Designing a minibinder for a nuclear transport factor 2 family protein

The starting design is a 68-residue minibinder with an arginine-rich leading loop and two helices. It rests mainly by its second helix against the target, a nuclear transport factor 2 family protein from Streptomycetaceae.

Target sequence: MTSIGSLADRLAVGEVVARLAAAQDACDWAGLRLLLADRVGLDLSRHLGVPAGEISAEDFVDRARSVAGGFTATHHLTANLVVDLEADADRASCRAHVLAHHHLRDAPDPHDAVCVMHGTWDLLLRRTGTRWLVEELTVARTAPLEGNADLYTRTATGGRL

Starting design: MRRRRRRMTPEEFDKYKKKYEELAEQLEELEKNGDDGPENSQNRWRLQIAIGLLKELIRRYQRQRRRQ

Structure prediction before any mutation:
């Protein structure tokens, strides 16, 4: 049985996932920071091949800004959210499917102008006061990158094309 | 509209392999110095991403060749 309080928490956790996507797409870095605990476990090993680790929220934001800087626009669509509240109601997990489009307006060929990531976000969250904050994020692809995967290598060159 | 998947050319493969080798060398130099400052953490992060993606592109070409 799900209580009214439990339903509100499930909706609030889902809202955090939506806000993670929206903040990145809007380049709202202050808004992104507000969704994060002070320390965040970040695991992109099954997406980008980098080692998992714990970083500051500020470092998380700086990394997100660096990735976004390589593209003219991004669109992260989240769906199929599965939220599990832990027994003490101050911790939750959420899995979402994510379809992320990364666009480059000035690409010479429009077929080379987009890279699409198909995958999942797995989050651990903690309630702090009236808000749910992200403590861990794991990003994994469920298919190879579609389109021009070379768009991501621009991160190492400081986002230059 | 598209009739088939875009195939990597041998020239593109050579470019990616050379870039992979260049970035791997840069990462080795960065790790050898042991500097854990925020600037070097970001540089390590960017290098690791690019190296991982280049490995994936190289492996894709190798699989393409085996199918041929």
């Amino acid at each position: 049985m799900t209580s009214i309080g439990s339903l509100a928490d499930r909706l609030a956790v889902g809202e955090v996932v939506a806000r993670l996507a929206a903040a990145q797409d809007a380049c709202d870095w202050a808004g992104l920071r507000l969704l994060l605990a002070d320390r965040v476990g970040l695991d992109l090993s099954r997406h980008l091949g980098v080692p998992a680790g714990e970083i500051s929220a500020e470092d998380f934001v700086d990394r997100a800004r660096s990735v976004a800087g390589g593209f003219t626009a991004t669109h992260h669509l989240t769906a199929n959210l599965v939220v599990d509240l832990e027994a003490d109601a101050d911790r939750a997990s959420c899995r979402a499917h994510v379809l992320a489009h990364h666009h480059l307006r000035d690409a010479p060929d429009p077929h080379d102008a987009v890279c699409v990531m198909h995958g999942t976000w797995d989050l651990l969250l903690r309630r702090t006061g009236t808000r749910w904050l992200v403590e861990e994020l794991t990003v994994a692809r469920t298919a190879p990158l579609e389109g021009n995967a070379d768009l991501y290598t621009r991160t190492a060159t400081g986002g230059r094309l | 509209m598209r009739r088939r998947r875009r195939r990597m050319t041998p020239e593109e493969f050579d470019k990616y392999k050379k870039k992979y080798e260049e970035l791997a060398e840069q990462l080795e130099e960065l790790e050898k110095n042991g500097d854990d400052g925020p600037e070097n953490s970001q540089n390590r992060w960017r290098l690791q991403i690019a190296i991982g993606l280049l490995k994936e592109l190289i492996r894709r070409y190798q699989r393409q060749r085996r199918r041929q």

The binder's Trp45, Gln48, Ile49 and Leu53 line up along the target's loop from Leu48 to Pro51 and the helices bearing Arg63, Tyr152 and Thr153. All structures and outcomes here are model predictions, and experiments might show otherwise. Each trial is compared with the working design, the best so far. Replaced residues are always the binder's, and their contact partners are the target's.

Trial 1. What happens with tyrosine in place of Leu23, valine in place of Trp45 and methionine in place of Ile49? Leu23 has no steady contact, Trp45 lies against the target's Val50 and Arg63, and Ile49 meets Leu48 and Val50. Prediction: The combined effect is negative, and the set is dropped. No reliable pose emerges, and no single replacement can be blamed.

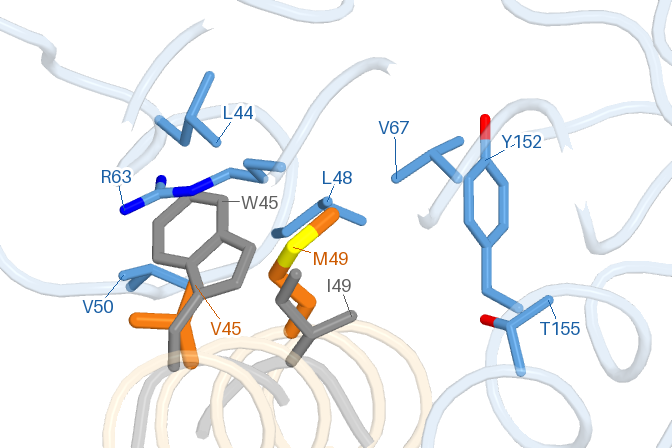
Methionine at 49 and valine at 45 near the target's Leu48, Val50 and Arg63, with old side chains gray, new ones orange and target residues blue. Dashes in these pictures mark polar contacts in a single prediction; some don't hold up in repeat predictions, and the text doesn't count them.

Trial 2. What does alanine in place of Ile49 do alone? The isoleucine touches the target's Leu48 and Val50. Prediction: Modelled affinity is about the same, so isoleucine stays. Alanine still reaches Leu48, suggesting that the Val50 contact adds little here.

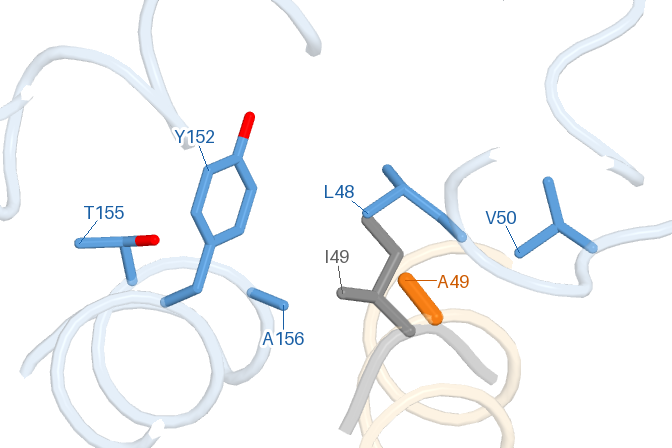
Alanine at 49 near the target's Leu48 and Val50.

Trial 3. How does the design fare with lysine in place of Arg2 and leucine in place of both Gln42 and Glu56? These respectively touch the target's His111, hydrogen-bond to Asp59 and form a salt bridge with Arg141. Prediction: There is no clear gain or loss, and the set is not kept. Lys2 has no steady partner and Leu56 grazes Arg141, while Leu42 settles against Asp62 and Arg63, perhaps offsetting the lost polar bonds.

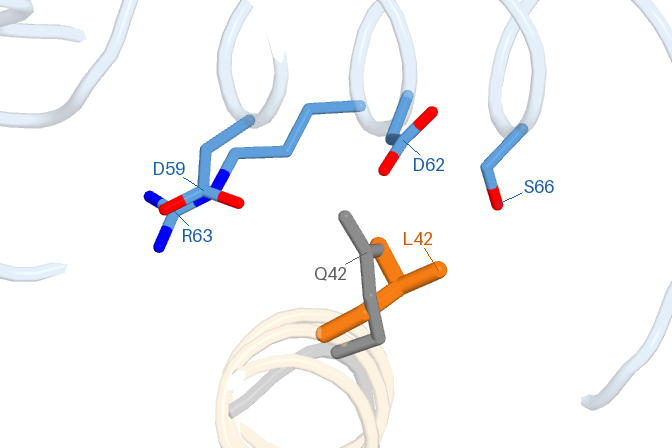
Leucine at 42 beside the target's Asp59, Asp62 and Arg63.

Trial 4. What about phenylalanine in place of Arg2, which rests on the target's His111? Prediction: The design is about as likely to bind, by the model, and arginine stays. The variant's pose is uncertain, so its contacts cannot explain the result.

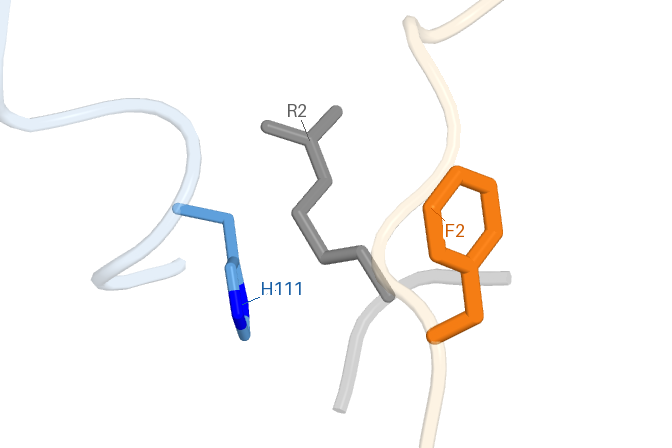
Phenylalanine at 2, laid onto the earlier pose, near the target's His111.

Trial 5. What follows from isoleucine in place of Leu53, which contacts the target's Leu48, Tyr152 and Thr153? Prediction: Predicted affinity is much higher, and this becomes the working design. Ile53 exchanges Leu48 for Ala149 and keeps the other two contacts. The binder's Ala50 now meets the target's Thr153, and its Leu57 meets Asp150. Branching closer to the backbone probably lets the helix seat better on this surface.

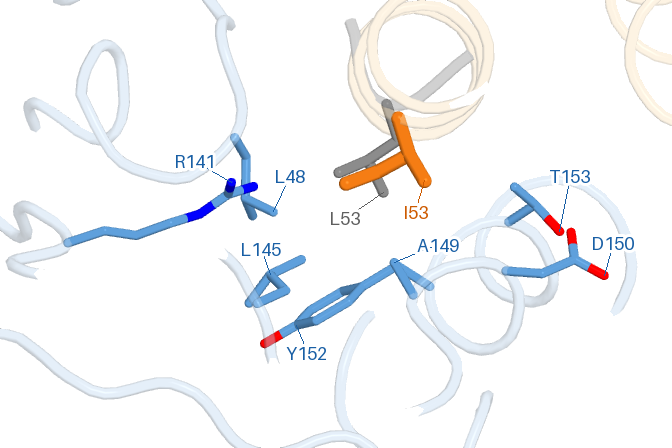
Isoleucine at 53 among the target's Leu48, Ala149, Tyr152 and Thr153.

Trial 6. What comes of phenylalanine in place of Trp45, now lying against the target's Val50, Arg63 and Val67? Prediction: The replacement is predicted to stabilize the complex and is carried forward. Phe45 keeps those partners and adds Leu44, so the smaller ring seems to fit this largely hydrophobic patch better. The binder also gains hydrogen bonds from Tyr16 to the target's Asp150 and from Ser41 to its Asp59.

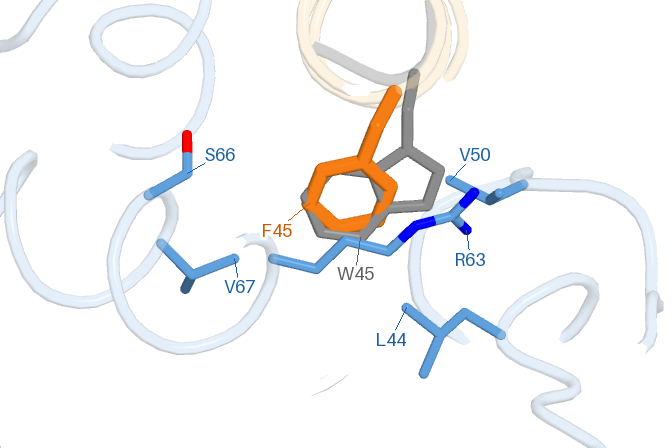
Phenylalanine at 45 among the target's Leu44, Val50, Arg63 and Val67.

Trial 7. What is the effect of methionine in place of Arg6, a loop residue forming a salt bridge with the target's Asp109? Prediction: The computed effect is neutral, and arginine remains. Methionine finds no lasting contact, which suggests the bridge contributes little.

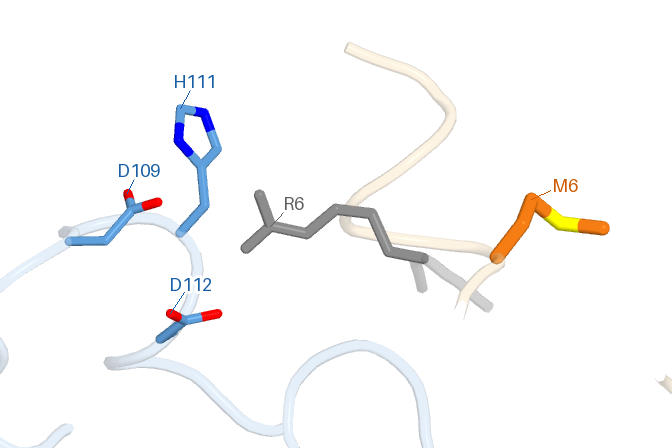
Methionine at 6 near the target's Asp109, His111 and Asp112.

Trial 8. How does tyrosine in place of Arg46 fare? The arginine hydrogen-bonds to the target's Ser66 and lies along Thr155 and Ala156. Prediction: There is a large predicted loss, so Arg46 stays. The model cannot place the variant with confidence. A rigid ring may be unable to match arginine's flexible reach and polar tip.

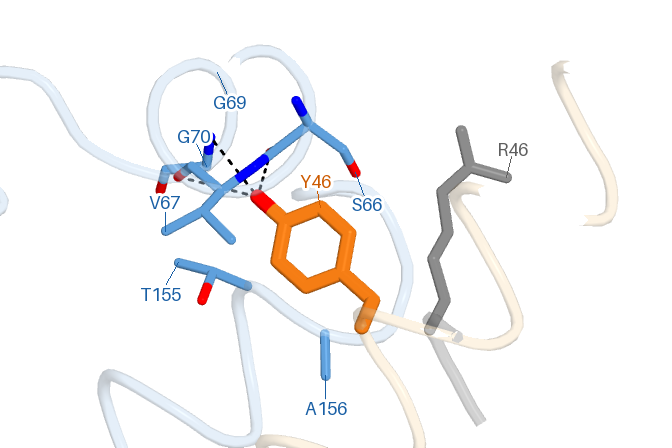
Tyrosine at 46 near the target's Ser66, Thr155 and Ala156.

Trial 9. What happens with isoleucine in place of Leu57, which touches the target's Asp150? Prediction: Expected affinity hardly moves, and leucine is retained. Isoleucine makes the same contact, and neither side chain can hydrogen-bond to the carboxylate.

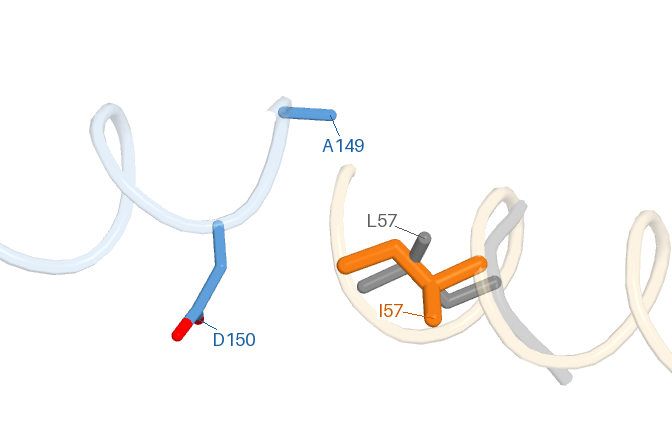
Isoleucine at 57 beside the target's Ala149 and Asp150.

Trial 10. What does lysine in place of Arg6, the partner of the target's Asp109, do? Prediction: The predicted effect is negligible, and the working design stands. Lysine keeps the charge but holds no steady contact, again implying that the bridge is dispensable.

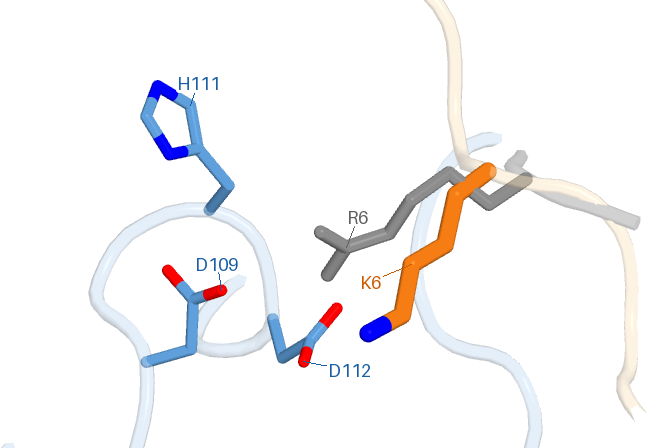
Lysine at 6 near the target's Asp109, His111 and Asp112.

Trial 11. What about leucine in place of Arg46, which spans the target's Ser66, Thr155 and Ala156? Prediction: The design is far less likely to bind, by the model, and leucine is rejected. Again no dependable pose appears. Since ring and aliphatic chain both fare badly, arginine's length, charge or hydrogen bonding probably matters.

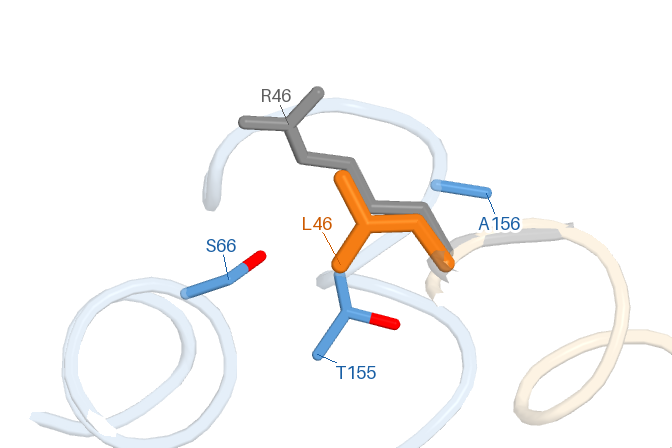
Leucine at 46, laid onto the earlier pose, near the target's Ser66, Thr155 and Ala156.

Trial 12. What follows from histidine in place of Gly52, which only brushes the target's Leu48? Prediction: This brings a predicted gain and joins the working design. His52 hydrogen-bonds to the backbone of the target's His47 and rests against Leu48 and Gly49. It apparently fills space that glycine leaves empty along this loop.

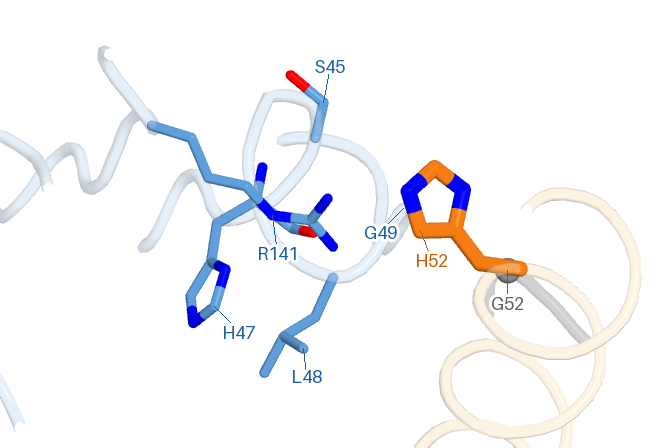
Histidine at 52 beside the target's His47, Leu48 and Gly49.

Trial 13. How does the design respond to lysine in place of Arg4, which grazes the target's His111? Prediction: Computed affinity stays level, and arginine is kept. Lysine's contact is equally marginal. The binder's Ile49 picks up the target's Ala156, without evident benefit.

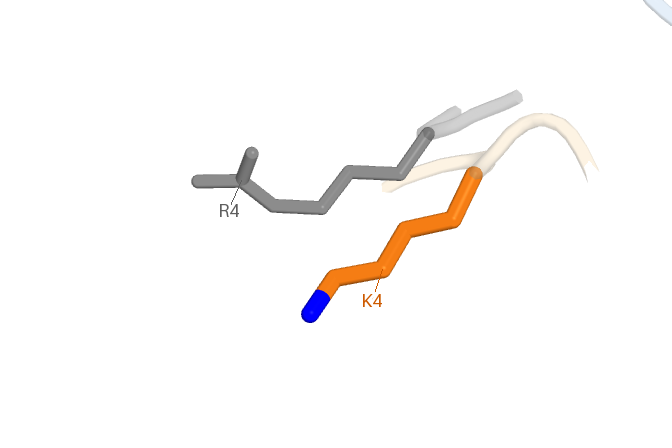
Lysine at 4, with no target residue close enough to be drawn.

Trial 14. What comes of phenylalanine in place of Ile49, now touching the target's Leu48? Prediction: The replacement is predicted to destabilize the complex greatly and is discarded. The ring reaches Val67 and Tyr152 as well as Leu48, but the binder's Gln42 loses its hydrogen bond to the target's Ser66, and its Ala50 leaves Thr153. With alanine tolerated earlier, excess bulk shifting the helix is a plausible cause.

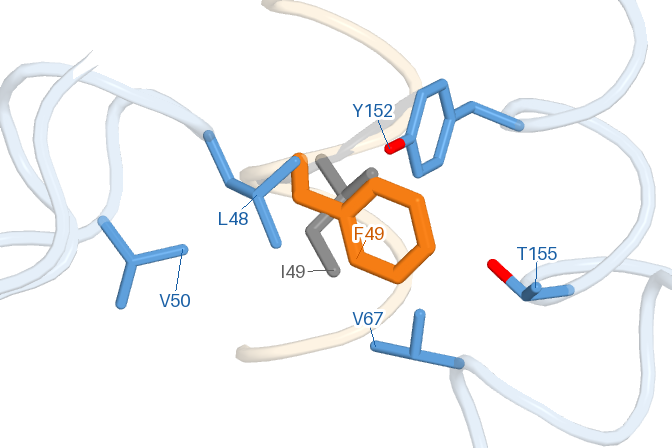
Phenylalanine at 49 among the target's Leu48, Val67 and Tyr152.

Trial 15. What does alanine in place of Lys18 do, at a first-helix position with no steady target contact? Prediction: Modelled affinity is essentially unchanged, and lysine remains. Alanine likewise stays clear of the target.

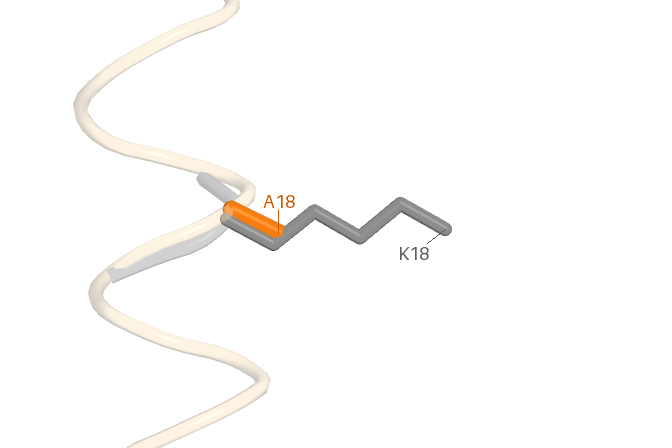
Alanine at 18, with no target residue close enough to be drawn.

Trial 16. What happens with tyrosine in place of Phe45, arginine in place of Leu47 and aspartate in place of Glu56? Phe45 contacts the target's Leu44, Val50, Arg63 and Val67, Leu47 skims Ala156 and Leu161, and Glu56 pairs with Arg141. Prediction: Predicted affinity is lower, and none is adopted. Arg47 hydrogen-bonds to the target's Ala156 backbone and Asp56 keeps the salt bridge, but Tyr45 loses Leu44 and Val67. The binder's Lys19 gains a salt bridge to the target's Asp150, while its Tyr16 loses its bond there. Poorer packing at 45 may contribute, though the replacements cannot be separated.

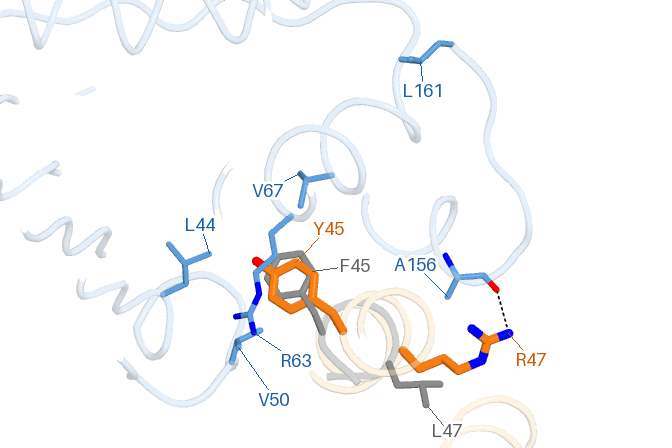
Tyrosine at 45 and arginine at 47 near the target's Val50, Arg63 and Ala156.

Trial 17. How does glutamate in place of Phe45 fare among the target's Leu44, Val50, Arg63 and Val67? Prediction: The predicted effect is strongly negative, so phenylalanine stays. Glu45 forms a salt bridge with Arg63 but loses Leu44 and Val67, and the binder's Tyr16 and Gln42 lose hydrogen bonds. A charge pair seems a poor substitute for covering this hydrophobic patch.

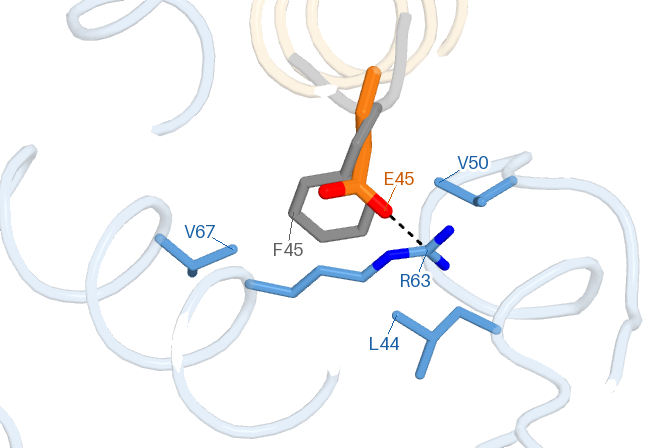
Glutamate at 45 near the target's Leu44, Val50, Arg63 and Val67.

Trial 18. What follows from leucine in place of both Gln42 and Glu56, with glutamine in place of Leu57? Gln42 hydrogen-bonds to the target's Asp59 and Ser66 and touches Asp62 and Arg63, Glu56 pairs with Arg141, and Leu57 touches Asp150. Prediction: The design is more likely to bind, by the model, and all three are kept. Leu42 retains Asp62 and Arg63, Leu56 skims Arg141 and Leu145, and Gln57 hydrogen-bonds to Asp150. The binder's His52 gains a bond to the target's Arg141, though its Arg6 and Leu54 lose contacts. Glutamine plausibly suits the acidic partner, but the two leucines were neutral only in a different context, so credit remains shared.

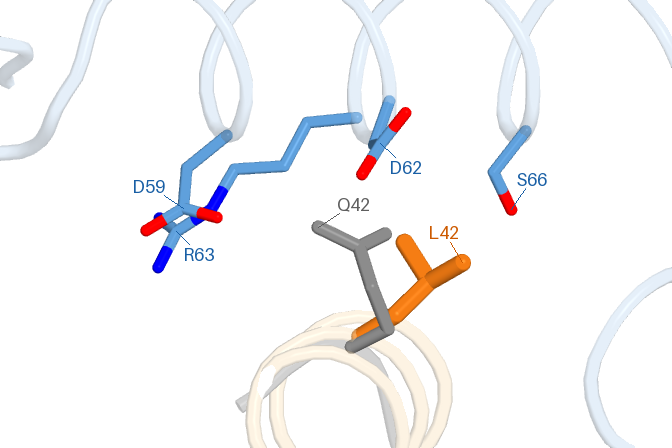
Leucine at 42 beside the target's Asp62, Arg63 and Ser66.

The best design overall is that of trial 18, carrying Leu42, Phe45, His52, Ile53, Leu56 and Gln57. Its predicted affinity is far higher than the starting design's, and its interface is modelled with confidence.

Final design: MRRRRRRMTPEEFDKYKKKYEELAEQLEELEKNGDDGPENSLNRFRLQIAIHILKLQIRRYQRQRRRQ

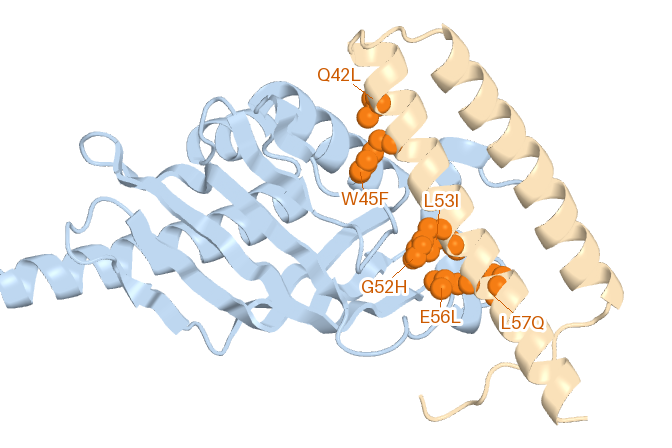
The final complex, with the target pale blue, the binder pale orange and side chains that differ from the start as orange spheres.

What does this target want from a binder? The predictions favor a closely fitted second helix, with phenylalanine at 45 on the target's Leu44, Val50, Arg63 and Val67, arginine at 46 reaching Ser66, histidine at 52 along the His47 loop, and isoleucine at 53 against Ala149, Tyr152 and Thr153. They also favor glutamine at 57, bonded to the target's Asp150, together with leucines at 42 and 56, though only as a set. The replacements tried in the binder's leading loop and at 18 matter little. The predictions weigh against glutamate at 45, tyrosine or leucine at 46, and a bulky ring at 49, where a smaller aliphatic side chain suffices.